Designing a minibinder for a DUF2116 family Zn-ribbon domain-containing protein

Target, a DUF2116 family Zn-ribbon domain-containing protein from Chitinophagaceae: MDMVNGNRYCRTCNKLLRGRTDKKYCDDQCRNSFNNQLRAERNTPVRNINNWLLKNRRILEQVFIQTKEVSVISRSRLEQMGFRFKYHTHSFTNKKGNTYYYCYEYGYLLLENNCCLIVKSRELEGTAGIL

Starting binder: QEEQIERIFELSFDAFENEMEEAARNGEDLSELLKEFFSRVKNFVRRVFRRAARSGDSRFRRRILSRRRRNAARLRRRARELKRAQAQ

The predicted pose of the binder on its target:
């Protein structure tokens, strides 16, 4: 990755590198900036979103499994359990115009009376999902 | 109220049909999935009829039974179609 037609470029700023053949950055500032950006990209925002998705999935699963009948729960009860409607992995709209929101294999459909119908998907094993 | 219960009933069958189609694409056994879903429907209908007996009109109970019959037939037809596609 360091060589293009015999030329080498800084990983941070993409300027032409001169000198040693093992040089990857213009200077320590470019190296540190690159490494800091890699850490930021890998760490905090992705982890936070994943944690909310996982928590949402757990809440929906709990409601679905605990109910031995059709699983209906109020929006306020879901929120009291810590559910965050902003975070979902995907959605699906059927031919009748009903939109289901999923956190992995568990999801919900919004009802008019501030309630949710809790549903399950089987697309997790398939990489296609509803994308 | 009765209209909302009927709507929840219809939406539950629609959601399950989606789940059934997904399971078929994954090669899963639809027979066990159908059994589990119909058990949940049975429990829901039993609870609804308990409440309707206290305050309900027999027309509401007939509407629920008619919806169950129609939607169950639809699901069983769909399951047969999906099973044939899996076998081929």
């Amino acid at each position: 990755m360091d060589m293009v037609n015999g030329n080498r470029y800084c990983r941070t700023c993409n300027k032409l590198l001169r000198g040693r053949t093992d040089k990857k950055y213009c200077d320590d500032q470019c190296r540190n900036s690159f490494n800091n950006q890699l850490r930021a990209e890998r760490n905090t925002p992705v982890r936070n979103i994943n944690n909310w998705l996982l928590k949402n999935r757990r809440i929906l699963e709990q409601v679905f499994i605990q109910t031995k009948e059709v699983s209906v729960i109020s929006r306020s009860r879901l929120e009291q359990m810590g559910f965050r409607f902003k975070y979902h992995t995907h959605s699906f709209t059927n031919k009748k115009g009903n939109t289901y929101y999923y956190c992995y294999e568990y999801g919900y459909l919004l009802l008019e009376n501030n309630c949710c119908l809790i549903v399950k998907s089987r697309e997790l094993e398939g990489t296609a999902g509803i994308l | 109220q009765e209209e909302q219960i009927e709507r929840i009933f219809e939406l539950s069958f629609d959601a399950f049909e989606n789940e059934m189609e997904e399971a078929a694409r994954n090669g899963e056994d639809l027979s066990e999935l159908l059994k589990e879903f119909f058990s949940r429907v049975k429990n829901f209908v039993r609870r609804v009829f308990r409440r309707a007996a206290r305050s309900g009109d027999s027309r509401f109970r007939r509407r629920i039974l008619s919806r169950r019959r129609r939607n169950a037939a639809r699901l069983r037809r769909r399951a047969r179609e999906l099973k044939r596609a899996q076998a081929q």

All structures and outcomes here are computed predictions, not laboratory measurements.

Q: Binder R40, in helix 2, hydrogen-bonds to target S71 and the backbone of F64, T67 and E69. What does R40L do?

A: It ranks worse. Leucine rests against target K68 and E69, but its side chain cannot hydrogen-bond, which is the likely cost. The starting design remains the current lead.

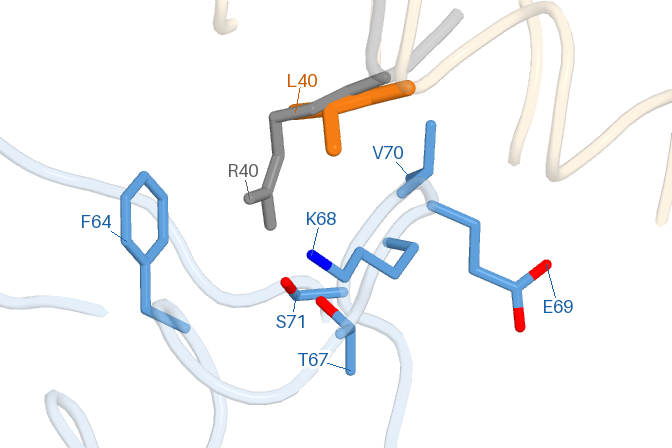
R40L, with the old side chain gray, the new one orange, and target F64, T67, K68, E69, V70 and S71 blue. Each close-up shows one of several predicted models, with close polar atoms joined by dashes; some don't hold up in repeat predictions, and the text doesn't count them.

Q: In helix 1, binder E19 touches target K120 and forms a salt bridge with R122. How does E19Q fare?

A: It ranks about the same and is not kept. Glutamine still touches both residues, and a hydrogen bond to the K120 backbone may offset the lost charge pair.

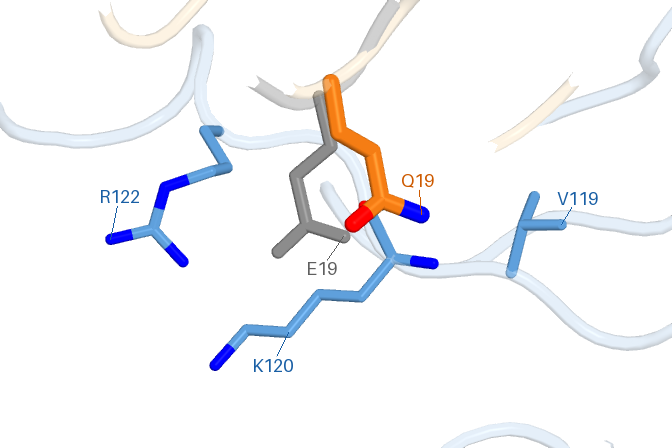
E19Q beside target V119, K120 and R122.

Q: Binder E22, in helix 1, lies along target S121, R122 and the like-charged E123, hydrogen-bonding to S121 and the R122 backbone. What about E22F?

A: This change is expected to hurt, so it is dropped. The ring meets target F92 instead, and binder R25 loses its salt bridge to target E123. Aromatic packing seems a poor trade for those polar contacts.

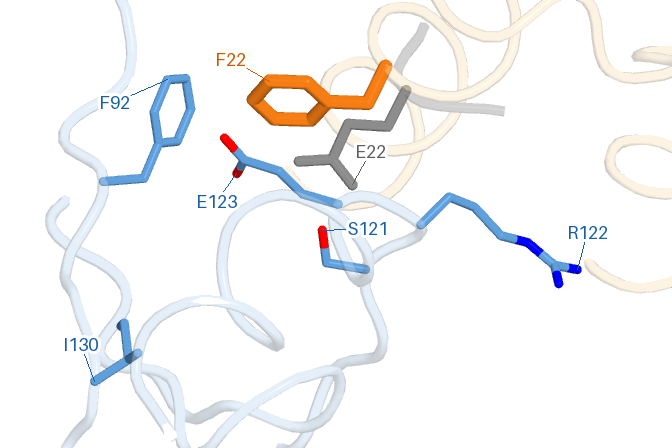
E22F with target F92, S121, R122 and E123.

Q: Binder loop residue E28 pairs with target R122 and sits near the like-charged E125. What if it changes along with the backbone-binding R40, in E28S/R40L?

A: The pair is computed to be neutral and is not adopted. S28 only grazes target E125, while L40 again meets target K68 and E69. Since R40L alone ranks worse, E28S may compensate, perhaps by easing repulsion.

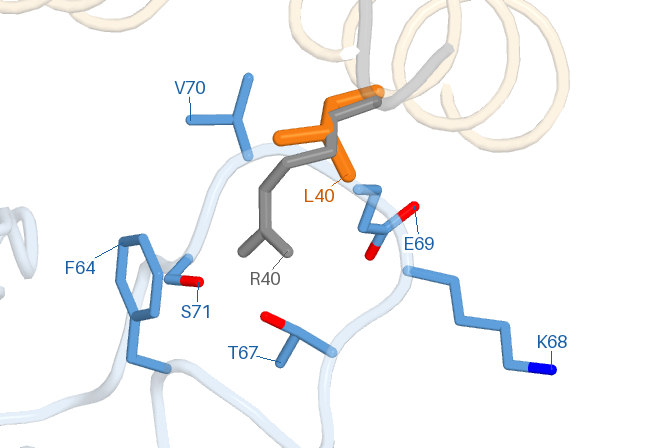
R40L, from E28S/R40L, with target F64 and T67 through S71.

Q: Binder A52, in helix 2, has no lasting contact with the target. Does A52Y matter?

A: The ranking hardly moves, and alanine stays. Tyrosine finds no steady partner either, probably because the target is out of reach.

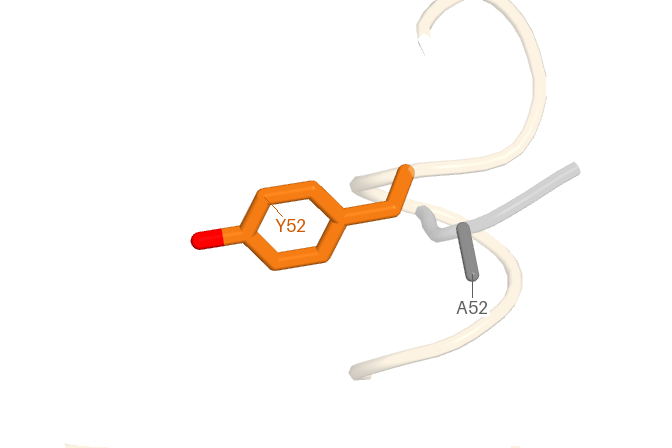
A52Y, with no target residue near enough to draw.

Q: Binder R25, in helix 1, forms a salt bridge with target E123. What follows from R25M?

A: Predicted binding is essentially unchanged, and the change is left behind. Methionine makes no regular target contact, suggesting that this bridge contributes little.

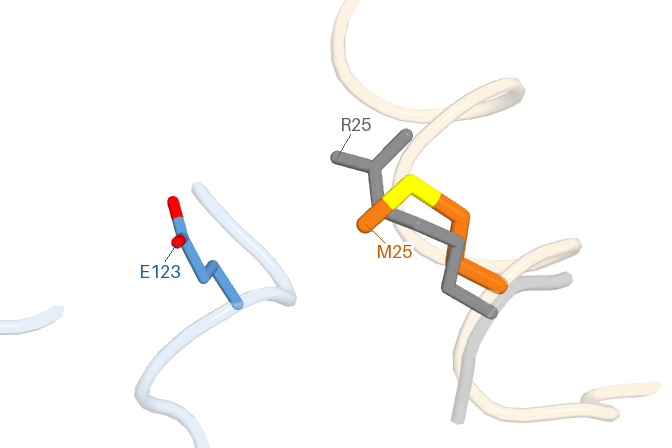
R25M near target E123.

Q: In binder helix 2, F44 lies against target E69 and V70, and R47 forms a salt bridge with that same E69. How does F44I/R47I compare?

A: It is predicted to diminish binding and is discarded. Both isoleucines touch V70 but neither engages E69, and binder helix 1 loses contacts with target F92, Y100 and N113 while gaining others. The missing salt bridge may be responsible, though the trial does not separate the changes.

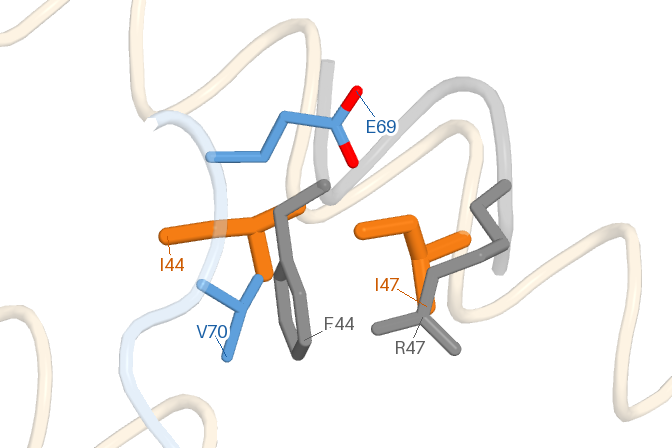
F44I/R47I beside target E69 and V70.

Q: Binder A15, in helix 1, nestles against target Y100 and V119. What happens with A15F?

A: It ranks roughly level and is not retained. Phenylalanine keeps both partners and reaches target K120, but binder E19 loses its bridge to target R122, and binder N18 leaves target F92. Gains and losses may cancel.

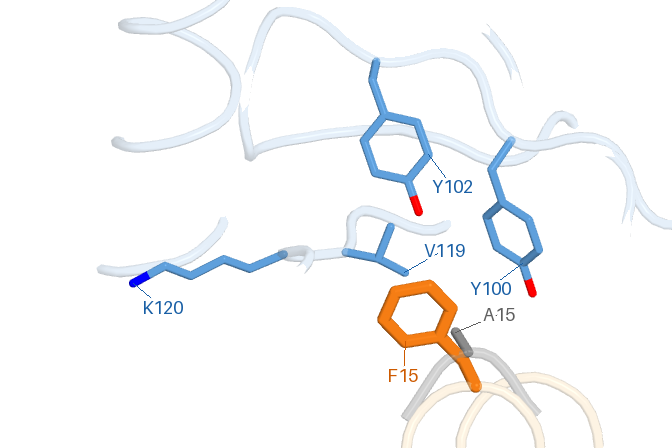
A15F among target Y100, Y102, V119 and K120.

Q: Binder Q4, early in helix 1, hydrogen-bonds to target N113, while binder F44 touches target E69 and V70. What does Q4L/F44W bring?

A: The design is predicted to bind better and becomes the current lead. Leucine trades N113 for packing against target E112, tryptophan keeps the old ring's partners, and binder R40 adds contact with target K68. More buried nonpolar surface is a plausible reason, but neither change can be credited alone.

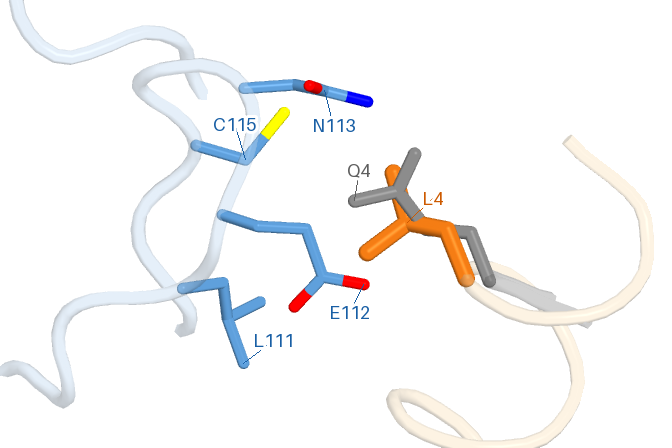
Q4L, from Q4L/F44W, with target L111, E112, N113 and C115.

Q: Binder N26, late in helix 1, hydrogen-bonds to the backbone of target R122. What is the effect of N26G?

A: Little difference is predicted, so asparagine stays. Glycine loses touch with the target, while a backbone hydrogen bond appears between binder L11 and target Y100. The original bond seems dispensable.

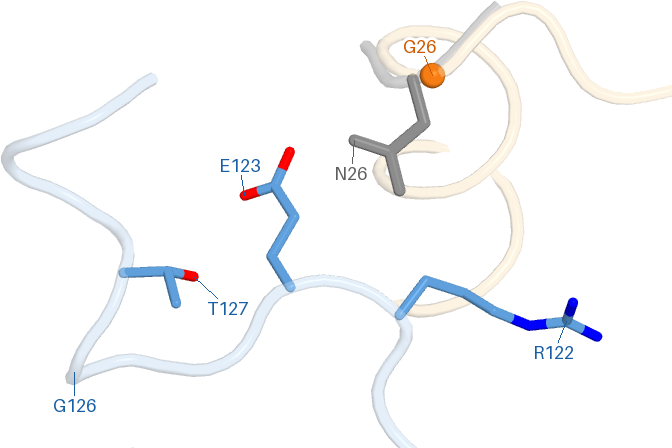
N26G near target R122, E123, G126 and T127.

Q: Binder L4 now touches target E112, and binder W44 touches target E69 and V70. Where does L4I/W44A land?

A: About even with the current lead, which is retained. Isoleucine meets target N113, alanine keeps only E69, and binder D14 gains hydrogen bonds to target N94, N98 and Y100. A large ring at binder position 44 appears unnecessary, at least in this combination.

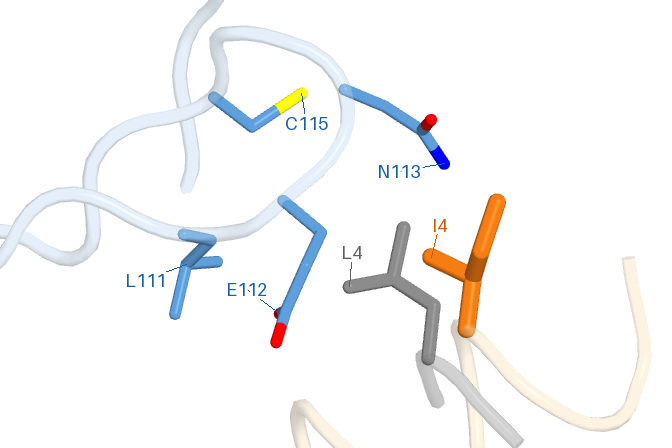
L4I, from L4I/W44A, with target L111, E112, N113 and C115.

Q: Binder L11, in helix 1, sits against target L109 and L111. How does L11E fare?

A: It is computed to be favorable and joins the current lead. Glutamate still touches L109 and hydrogen-bonds to target N98 and Y100. Binder R7 also bonds to target N98, and binder L4 and R7 take up contact with target L111. The site borders both polar and nonpolar groups, so it probably suits a side chain whose stem packs while its tip accepts hydrogen bonds.

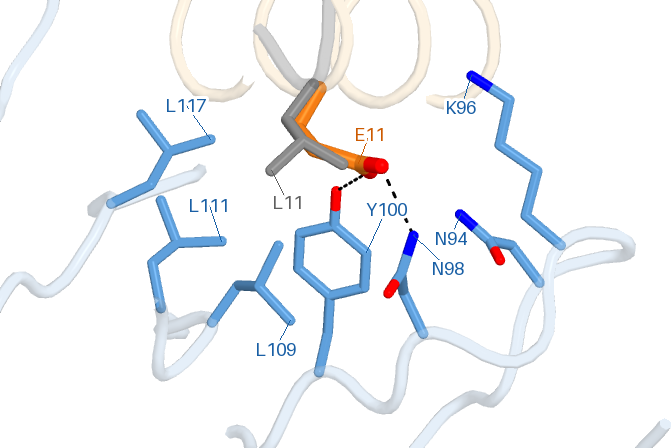
L11E with target N98, Y100, L109, L111 and their neighbors.

Q: Binder S12, in helix 1, touches target V70, and binder E28 pairs with target R122. What comes of S12A/E28R?

A: The ranking holds steady, and neither change is kept. Alanine adds contact with target L117. Arginine pairs with target E125 but lies near the positive R122, so attraction and repulsion may balance.

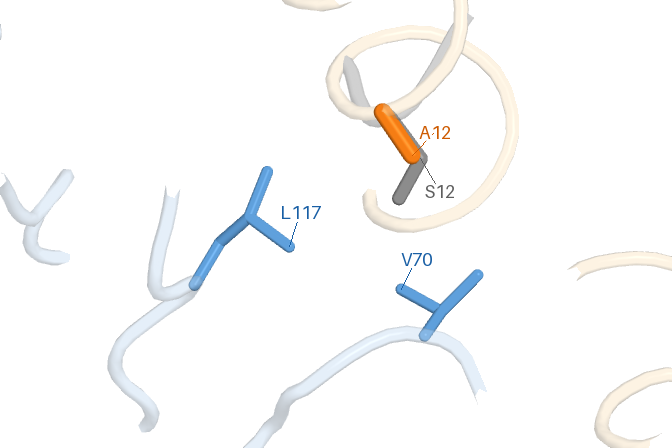
S12A, from S12A/E28R, beside target V70 and L117.

Q: Binder R70, in helix 3, has no steady target partner, whereas binder E28 has target R122. What about E28R/R70A?

A: This too is computed to be neutral and is set aside. R28 again bridges to target E125 close to R122, and A70 stays out of the interface. The binder's loop seems to tolerate either charge.

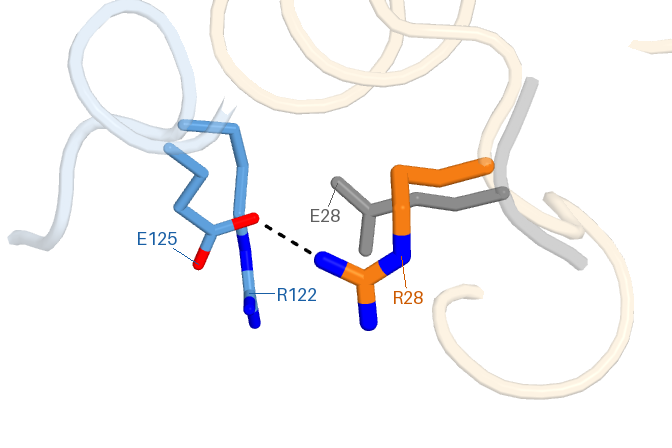
E28R, from E28R/R70A, with target R122 and E125.

Q: In helix 1, binder D14 forms a salt bridge with target K96, and binder A15 touches target Y100 and V119. What does D14F/A15G do?

A: It ranks far worse and is rejected. Phenylalanine lies against K96 without pairing with its charge, and glycine loses alanine's contacts. Glycine also tends to destabilize helices. Any of these could contribute, and the trial cannot apportion them.

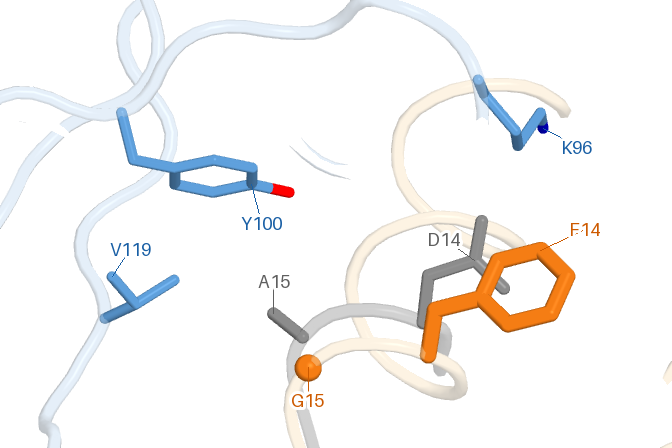
D14F/A15G with target K96, Y100 and V119.

Q: Binder A85, in helix 3, makes no sustained target contact. How does A85E compare?

A: No real shift in binding is expected, and alanine is retained. Glutamate also lies away from the target, which likely explains the result.

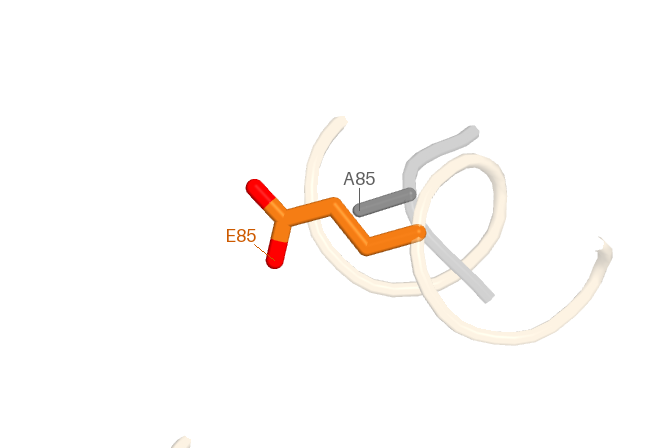
A85E, with no target residue close enough to show.

The best design carries Q4L/L11E/F44W. It ranks far better than the start, and its interface is predicted with confidence.

Final binder: QEELIERIFEESFDAFENEMEEAARNGEDLSELLKEFFSRVKNWVRRVFRRAARSGDSRFRRRILSRRRRNAARLRRRARELKRAQAQ

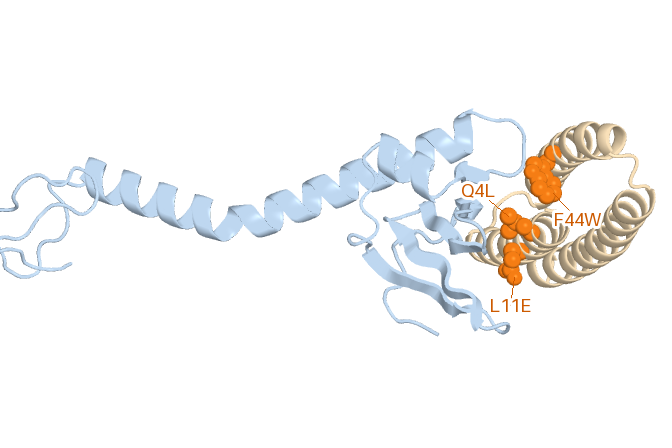
The final complex, with the target pale blue, the binder pale orange and side chains that differ from the start as orange spheres.

The predictions favor an interface carried by binder helices 1 and 2. The clearest gain is glutamate at position 11, hydrogen-bonding to target N98 and Y100. Nearby, they favor keeping binder D14 opposite target K96, together with a side chain at 15, alanine or phenylalanine, that reaches target Y100 and V119. Leucine at binder position 4 and tryptophan at 44 are favored jointly, although isoleucine with alanine does about as well.

They also favor polar anchors: binder E22 at target S121 and R122, binder R40 at the target backbone around F64 and E69, and possibly binder R47 at target E69. Binder positions 19, 25, 26 and 28 tolerate the changes tried, and changes away from the interface bring no predicted gain. Those to avoid are E22F, R40L alone, F44I/R47I and especially D14F/A15G, each of which replaces a charged contact residue with a nonpolar one.